# Substitutions in a minibinder against a Geobacter pickeringii cohesin domain-containing protein

Target sequence: MLGWAALALGACGGGGGNGTPAAPAQAPPTSQAPSGPAVELAALSGSAYVLAGHALKNVGGMQVDIAYDPAKLANPRVTQGAMVTGGAFVVNTNLAGEVRIALVTSPPLAGDGTLATLSFDQAAGTTGGIMSVAVSVYDQNGAVLPISIIPPTP

Starting minibinder, 69 residues: MELEDLVRYLVRVETNGGEKEFVVEKDDELDLVFFSVIDEDGNPRRVGALSVETFADVFDLDKDVERLD

The site consists mostly of target strands. Binder strands 1 and 2 lie against target G87 and A88, strands 3 and 4 reach Q63, V104, Y138 and the Q140–G142 loop, and helix 1 covers V90, N92 and R100. All structures and binding outcomes here come from computational prediction, not measurement.

## 1. F34→H, F35→T, S51→Q, D57→A

In binder strand 3, F34 touches target N141 and F35 touches V104. S51 (strand 4) hydrogen-bonds to target Q63, and D57 (helix 1) bonds to N92 and forms a salt bridge with R100. Predicted binding falls relative to the starting design. Q51 adds a bond to target Y138, but H34 makes little contact, the salt bridge disappears, and binder G48 loses its backbone bond to target Q140. These losses may outweigh the gain.

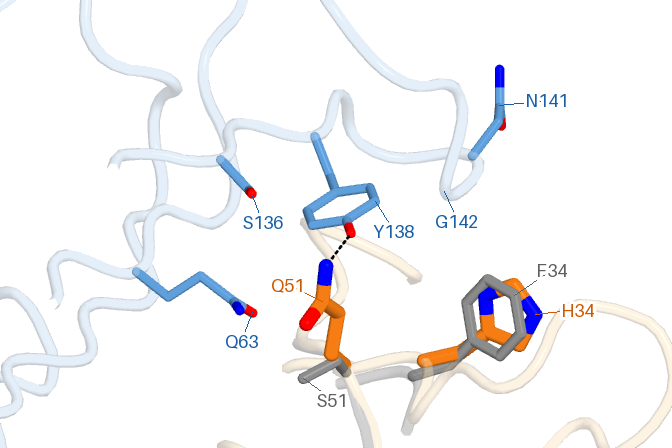
S51→Q and F34→H near target Q63, Y138 and N141, with old side chains gray, new ones orange and target residues blue. Dashes in these pictures mark polar contacts in a single prediction; the discussion ignores those that don't recur across predictions.

## 2. R46→Y, V47→T

In strand 4, R46 grazes target Q140 and N141, while V47 rests against S106. The mutant is predicted to be a far worse binder than the best design so far. Both new residues bond to target Q140 through their backbones while binder G48 lets go, suggesting an unfavorable shift in backbone pairing.

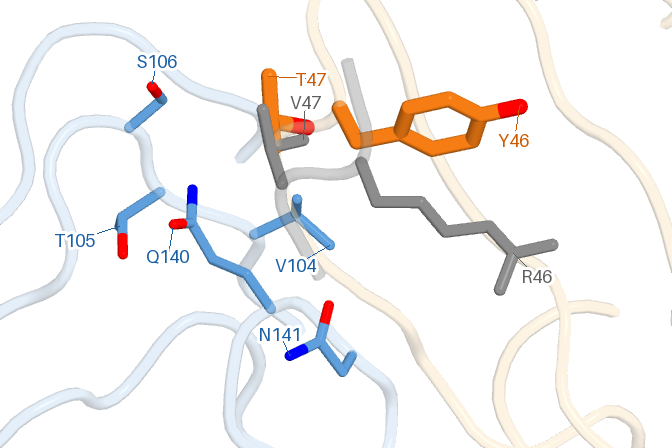
V47→T and R46→Y near target V104, S106 and Q140.

## 3. N16→H, F22→Y, A49→N, D57→V

Loop residue N16 bonds to target Q80, F22 (strand 2) covers G87 and A88, A49 (strand 4) skims Y138, and D57 pairs with R100. The computed binding verdict is neutral, and the starting design stays. Y22 and N49 bond to the target backbone at A88 and D139, respectively, perhaps offsetting the lost salt bridge and the lost bonds to target Q80 and Q140.

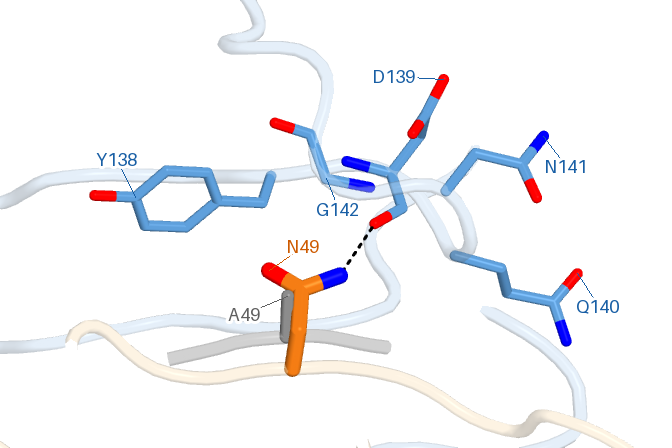
A49→N beside target Y138, D139 and Q140.

## 4. F35→L, L50→F, S51→Q, D57→S

F35 touches target V104, L50 (strand 4) contacts A102 and V104, S51 bonds to Q63, and D57 pairs with R100. The substitutions seem to hurt predicted binding greatly. F50 also reaches target Q63 and L103, but the salt bridge and the backbone bonds to Q80 and Q140 vanish. Added bulk at binder positions 50 and 51 may displace the strand.

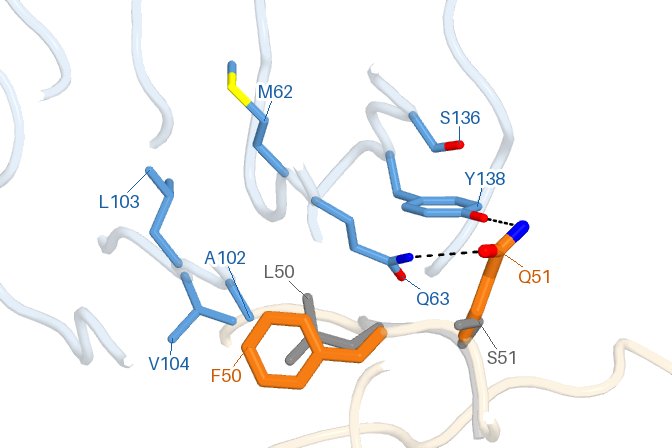
L50→F and S51→Q near target Q63, A102, V104 and Y138.

## 5. V47→I, G48→I, A49→G, F59→E

V47 touches target S106, G48 pairs with the Q140 backbone, A49 skims Y138, and F59, in a binder loop, rests on V90. Modelled binding drops sharply. No reliable bound arrangement emerges, so explanations are tentative: isoleucine may not fit where glycine did, and glutamate is a poor partner for valine.

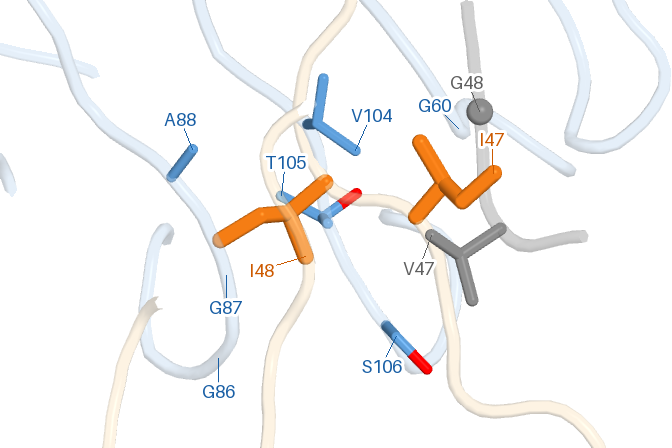
V47→I and G48→I, overlaid on the earlier design's pose, near target V104, T105 and S106.

## 6. T15→S, K20→F

T15 (strand 1) and K20 (strand 2) only brush the target around G87. This mutant is predicted to bind better and becomes the best design so far. S15 bonds to the target G87 backbone, and F20 lies over G86 and G87. Glycines leave the backbone exposed, which plausibly suits both a small hydroxyl and a flat ring, although neither substitution is tested alone.

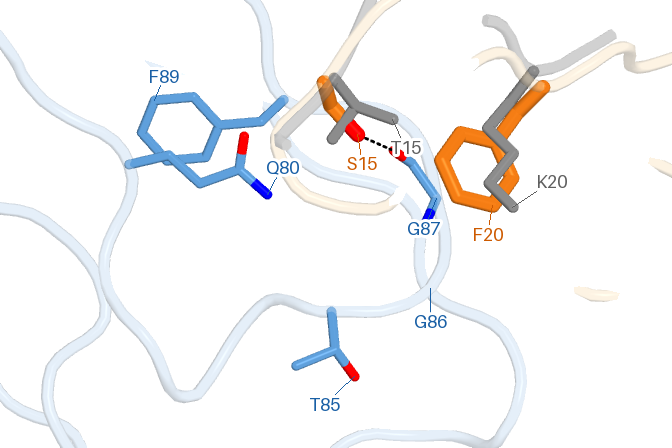
T15→S and K20→F near target G86, G87 and F89.

## 7. N16→H, F34→H, R46→Y, T54→M

N16 bonds to target Q80, F34 touches N141, R46 grazes Q140, and T54 (helix 1) bonds to Q63. The predicted verdict is unfavorable. Y46 and M54 make broader contact, but H34 disengages and the bonds from binder positions 48 and 54 are lost. Extra packing may not compensate for those polar contacts.

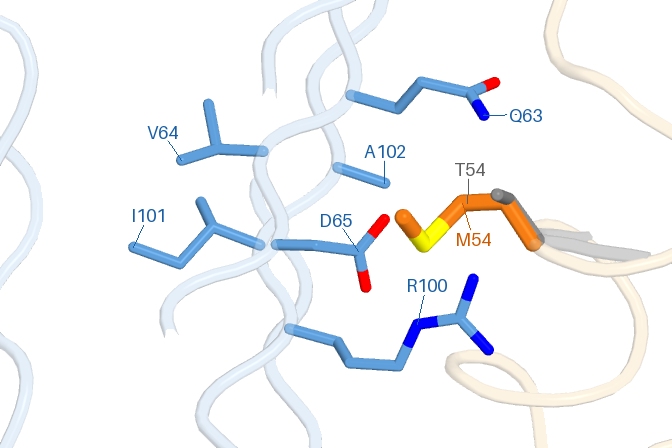
T54→M near target Q63, R100 and A102.

## 8. F59→L, D62→Q

F59 rests on target V90, whereas loop residue D62 has no lasting contact. The pair seems to weaken predicted binding. L59 scarcely reaches target V90 and Q62 remains unengaged, so reduced hydrophobic cover is a likely cause, though contacts also shift around target Q80 and G87.

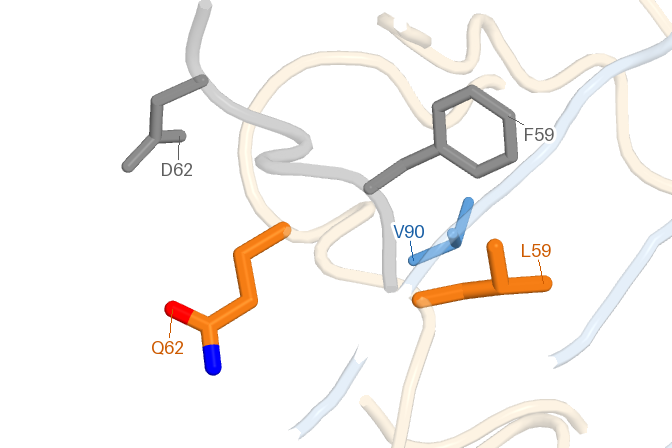
F59→L and D62→Q, with target V90.

## 9. A49→E, D57→E

A49 lies near target Y138, D139 and G142, and D57 engages N92 and R100. Predicted binding is far down, and the mutant has no dependable pose. E57 preserves the charge, whereas E49 adds a large acid near target D139. That could be disruptive, but no contacts are available to confirm it.

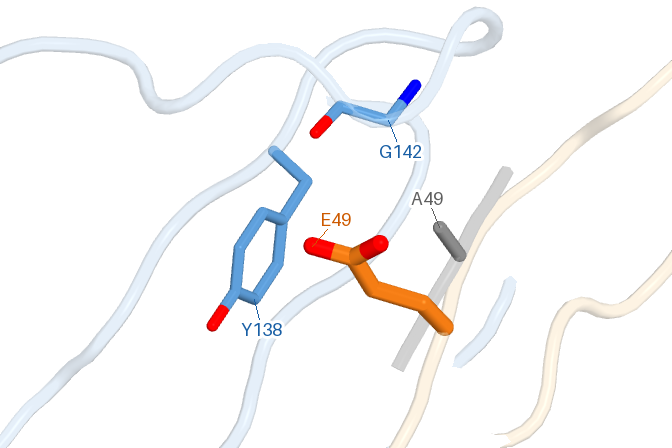
A49→E near target Y138 and G142.

## 10. V47→A, A49→G, D57→K, F59→Y

V47 touches target S106, A49 skims Y138, D57 pairs with R100, and F59 covers V90. The mutant is expected to bind far worse than the best design so far. Y59 retains its contact, but K57 puts a positive charge beside target R100, A47 makes only glancing contact, and binder G48 loses its bond. Repulsion and a loosened strand 4 may both contribute.

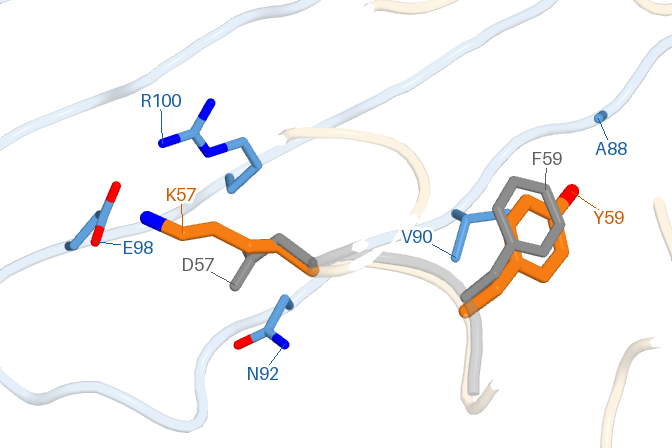
D57→K and F59→Y near target V90, N92 and R100.

## 11. G18→I, F22→Y, L30→R, D57→V

G18 (strand 2) and L30 (a loop) have no stable contacts, while F22 covers target G87 and A88 and D57 pairs with R100. The computed verdict is favorable, and all four substitutions are carried forward.

Y22 bonds to the target A88 backbone and touches V104, while R30 bonds to the N141 and G142 backbone. V57 gives up the salt bridge but still contacts target N92 and R100, and I18 remains unengaged. Binder T54 gains a bond to target R100, and binder S15 switches from target G87 to F89. Because Y22 and V57 also occur in neutral mutant 3, R30 is a plausible contributor, though it is not isolated.

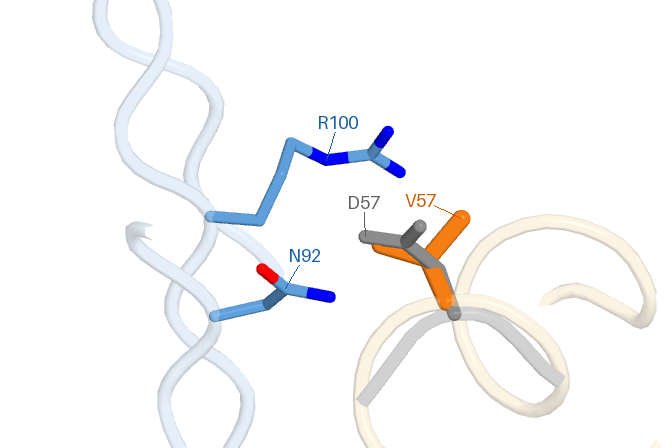
D57→V beside target N92 and R100.

## 12. A56→D, D62→Q

Neither A56 (helix 1) nor D62 holds a contact with the target. The substitutions seem to do little to predicted binding and are not kept. Both positions remain unengaged, although binder R30 loses its bond to target G142. The apparent tolerance of Q62 points toward F59→L as the liability in mutant 8.

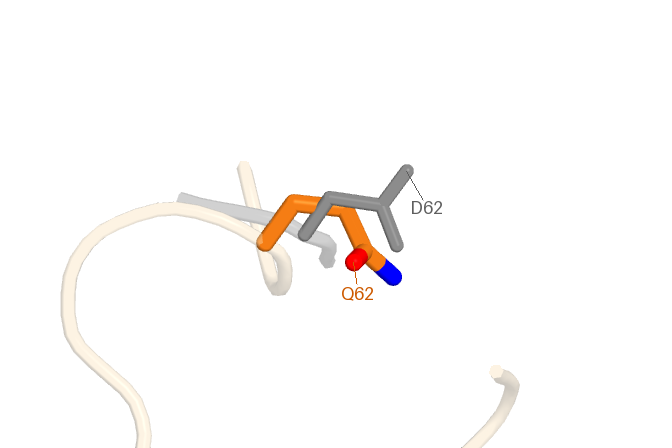
D62→Q, with no target residue close enough to be drawn.

## 13. L32→M, F34→M, S51→N, E53→D

L32 (strand 3) contacts target Y138 and G142, F34 touches N141, S51 bonds to Q63, and E53 (helix 1) forms a salt bridge with R100. Predicted binding falls steeply. No trustworthy pose is obtained, leaving the cause unresolved. Even fairly conservative substitutions may alter reach and shape too much when combined.

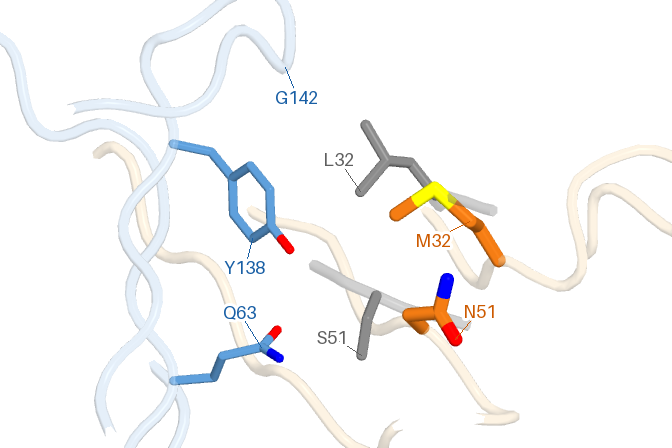
L32→M and S51→N, overlaid on the earlier design's pose, near target Q63, Y138 and G142.

## 14. A49→L, V58→E

A49 skims target Y138, and V58 (helix 1) sits against V90, R100 and A102. The mutant is modelled as a far worse binder. E58 bonds to the target backbone at N92 and I101, but placing a charge against a largely nonpolar patch is probably costly. L49 adds packing, while the bond to target Q140 moves from binder G48 to V47.

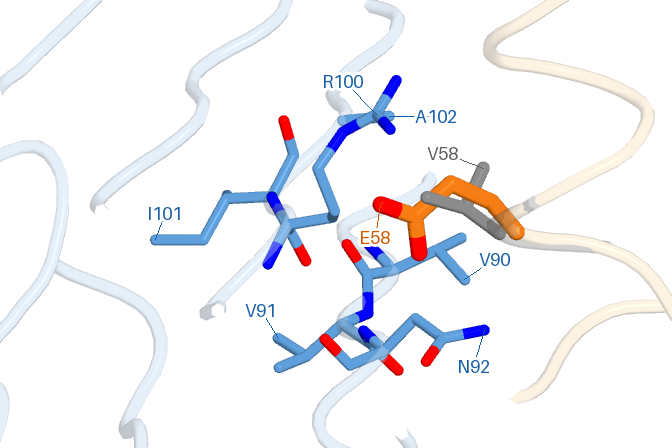
V58→E among target V90, N92, R100 and A102.

## 15. N16→S, R30→G, R46→H, L50→I

N16 touches target Q80, R30 bonds to N141 and G142, R46 grazes Q140, and L50 contacts A102 and V104. The predicted verdict is unfavorable. S16 gains a bond to target Q80 and H46 stays peripheral, but G30 disengages and I50 makes only light contact. Either loss could explain the decline.

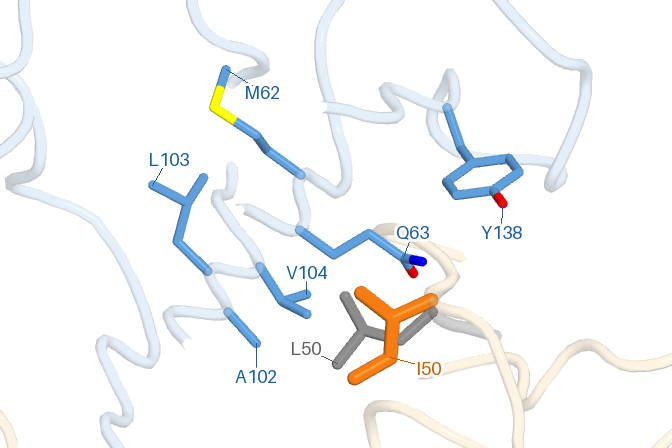
L50→I near target Q63, A102 and V104.

## 16. R30→N, S51→I

R30 bonds to the target backbone at N141 and G142, and S51 bonds to Q63 through both backbone and side chain. The substitutions seem to hurt predicted binding. N30 is apparently too short to reach the target loop. I51 packs against target Q63 and Y138 but keeps only its backbone bond, and binder T54 releases target R100. Lost hydrogen bonds are the likely cost.

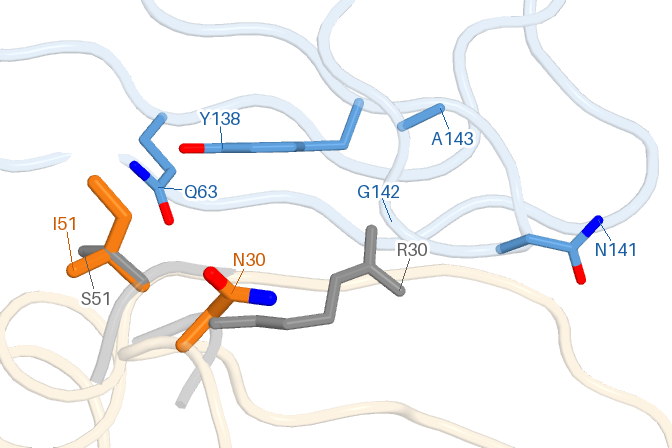
S51→I and R30→N near target Q63, Y138, N141 and G142.

## Final design and target preferences

The best design overall is mutant 11, which carries T15→S, G18→I, K20→F, F22→Y, L30→R and D57→V. It has a confidently modelled interface and is predicted to bind better than the starting design.

Final sequence: MELEDLVRYLVRVESNGIEFEYVVEKDDERDLVFFSVIDEDGNPRRVGALSVETFAVVFDLDKDVERLD

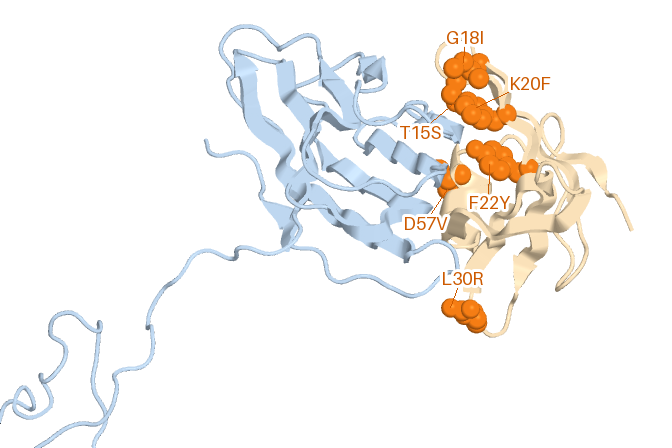
The final complex, with the target pale blue, the binder pale orange and side chains that differ from the start as orange spheres.

These preferences are inferences, since every mutant combines substitutions. The predictions favor side chains that meet exposed target backbone: binder S15, F20 and Y22 along target G86–F89, and the long R30 at target N141–G142. They also favor keeping hydrophobic cover, with binder L50, V58 and F59 over target V90, A102 and V104, and binder L32 and F34 by target Y138 and N141.

Target Q63 appears to suit the small hydroxyls of binder S51 and T54. Binder E53 supplies a countercharge to target R100, and position 57 can then be valine. Strand 4 is best left with V47, G48 and A49 in place: mutants that lose the backbone bond from binder G48 to target Q140 at best break even. The predictions argue against larger residues at binder positions 48 and 51, acids at 49, 58 and 59, and a positive charge at 57.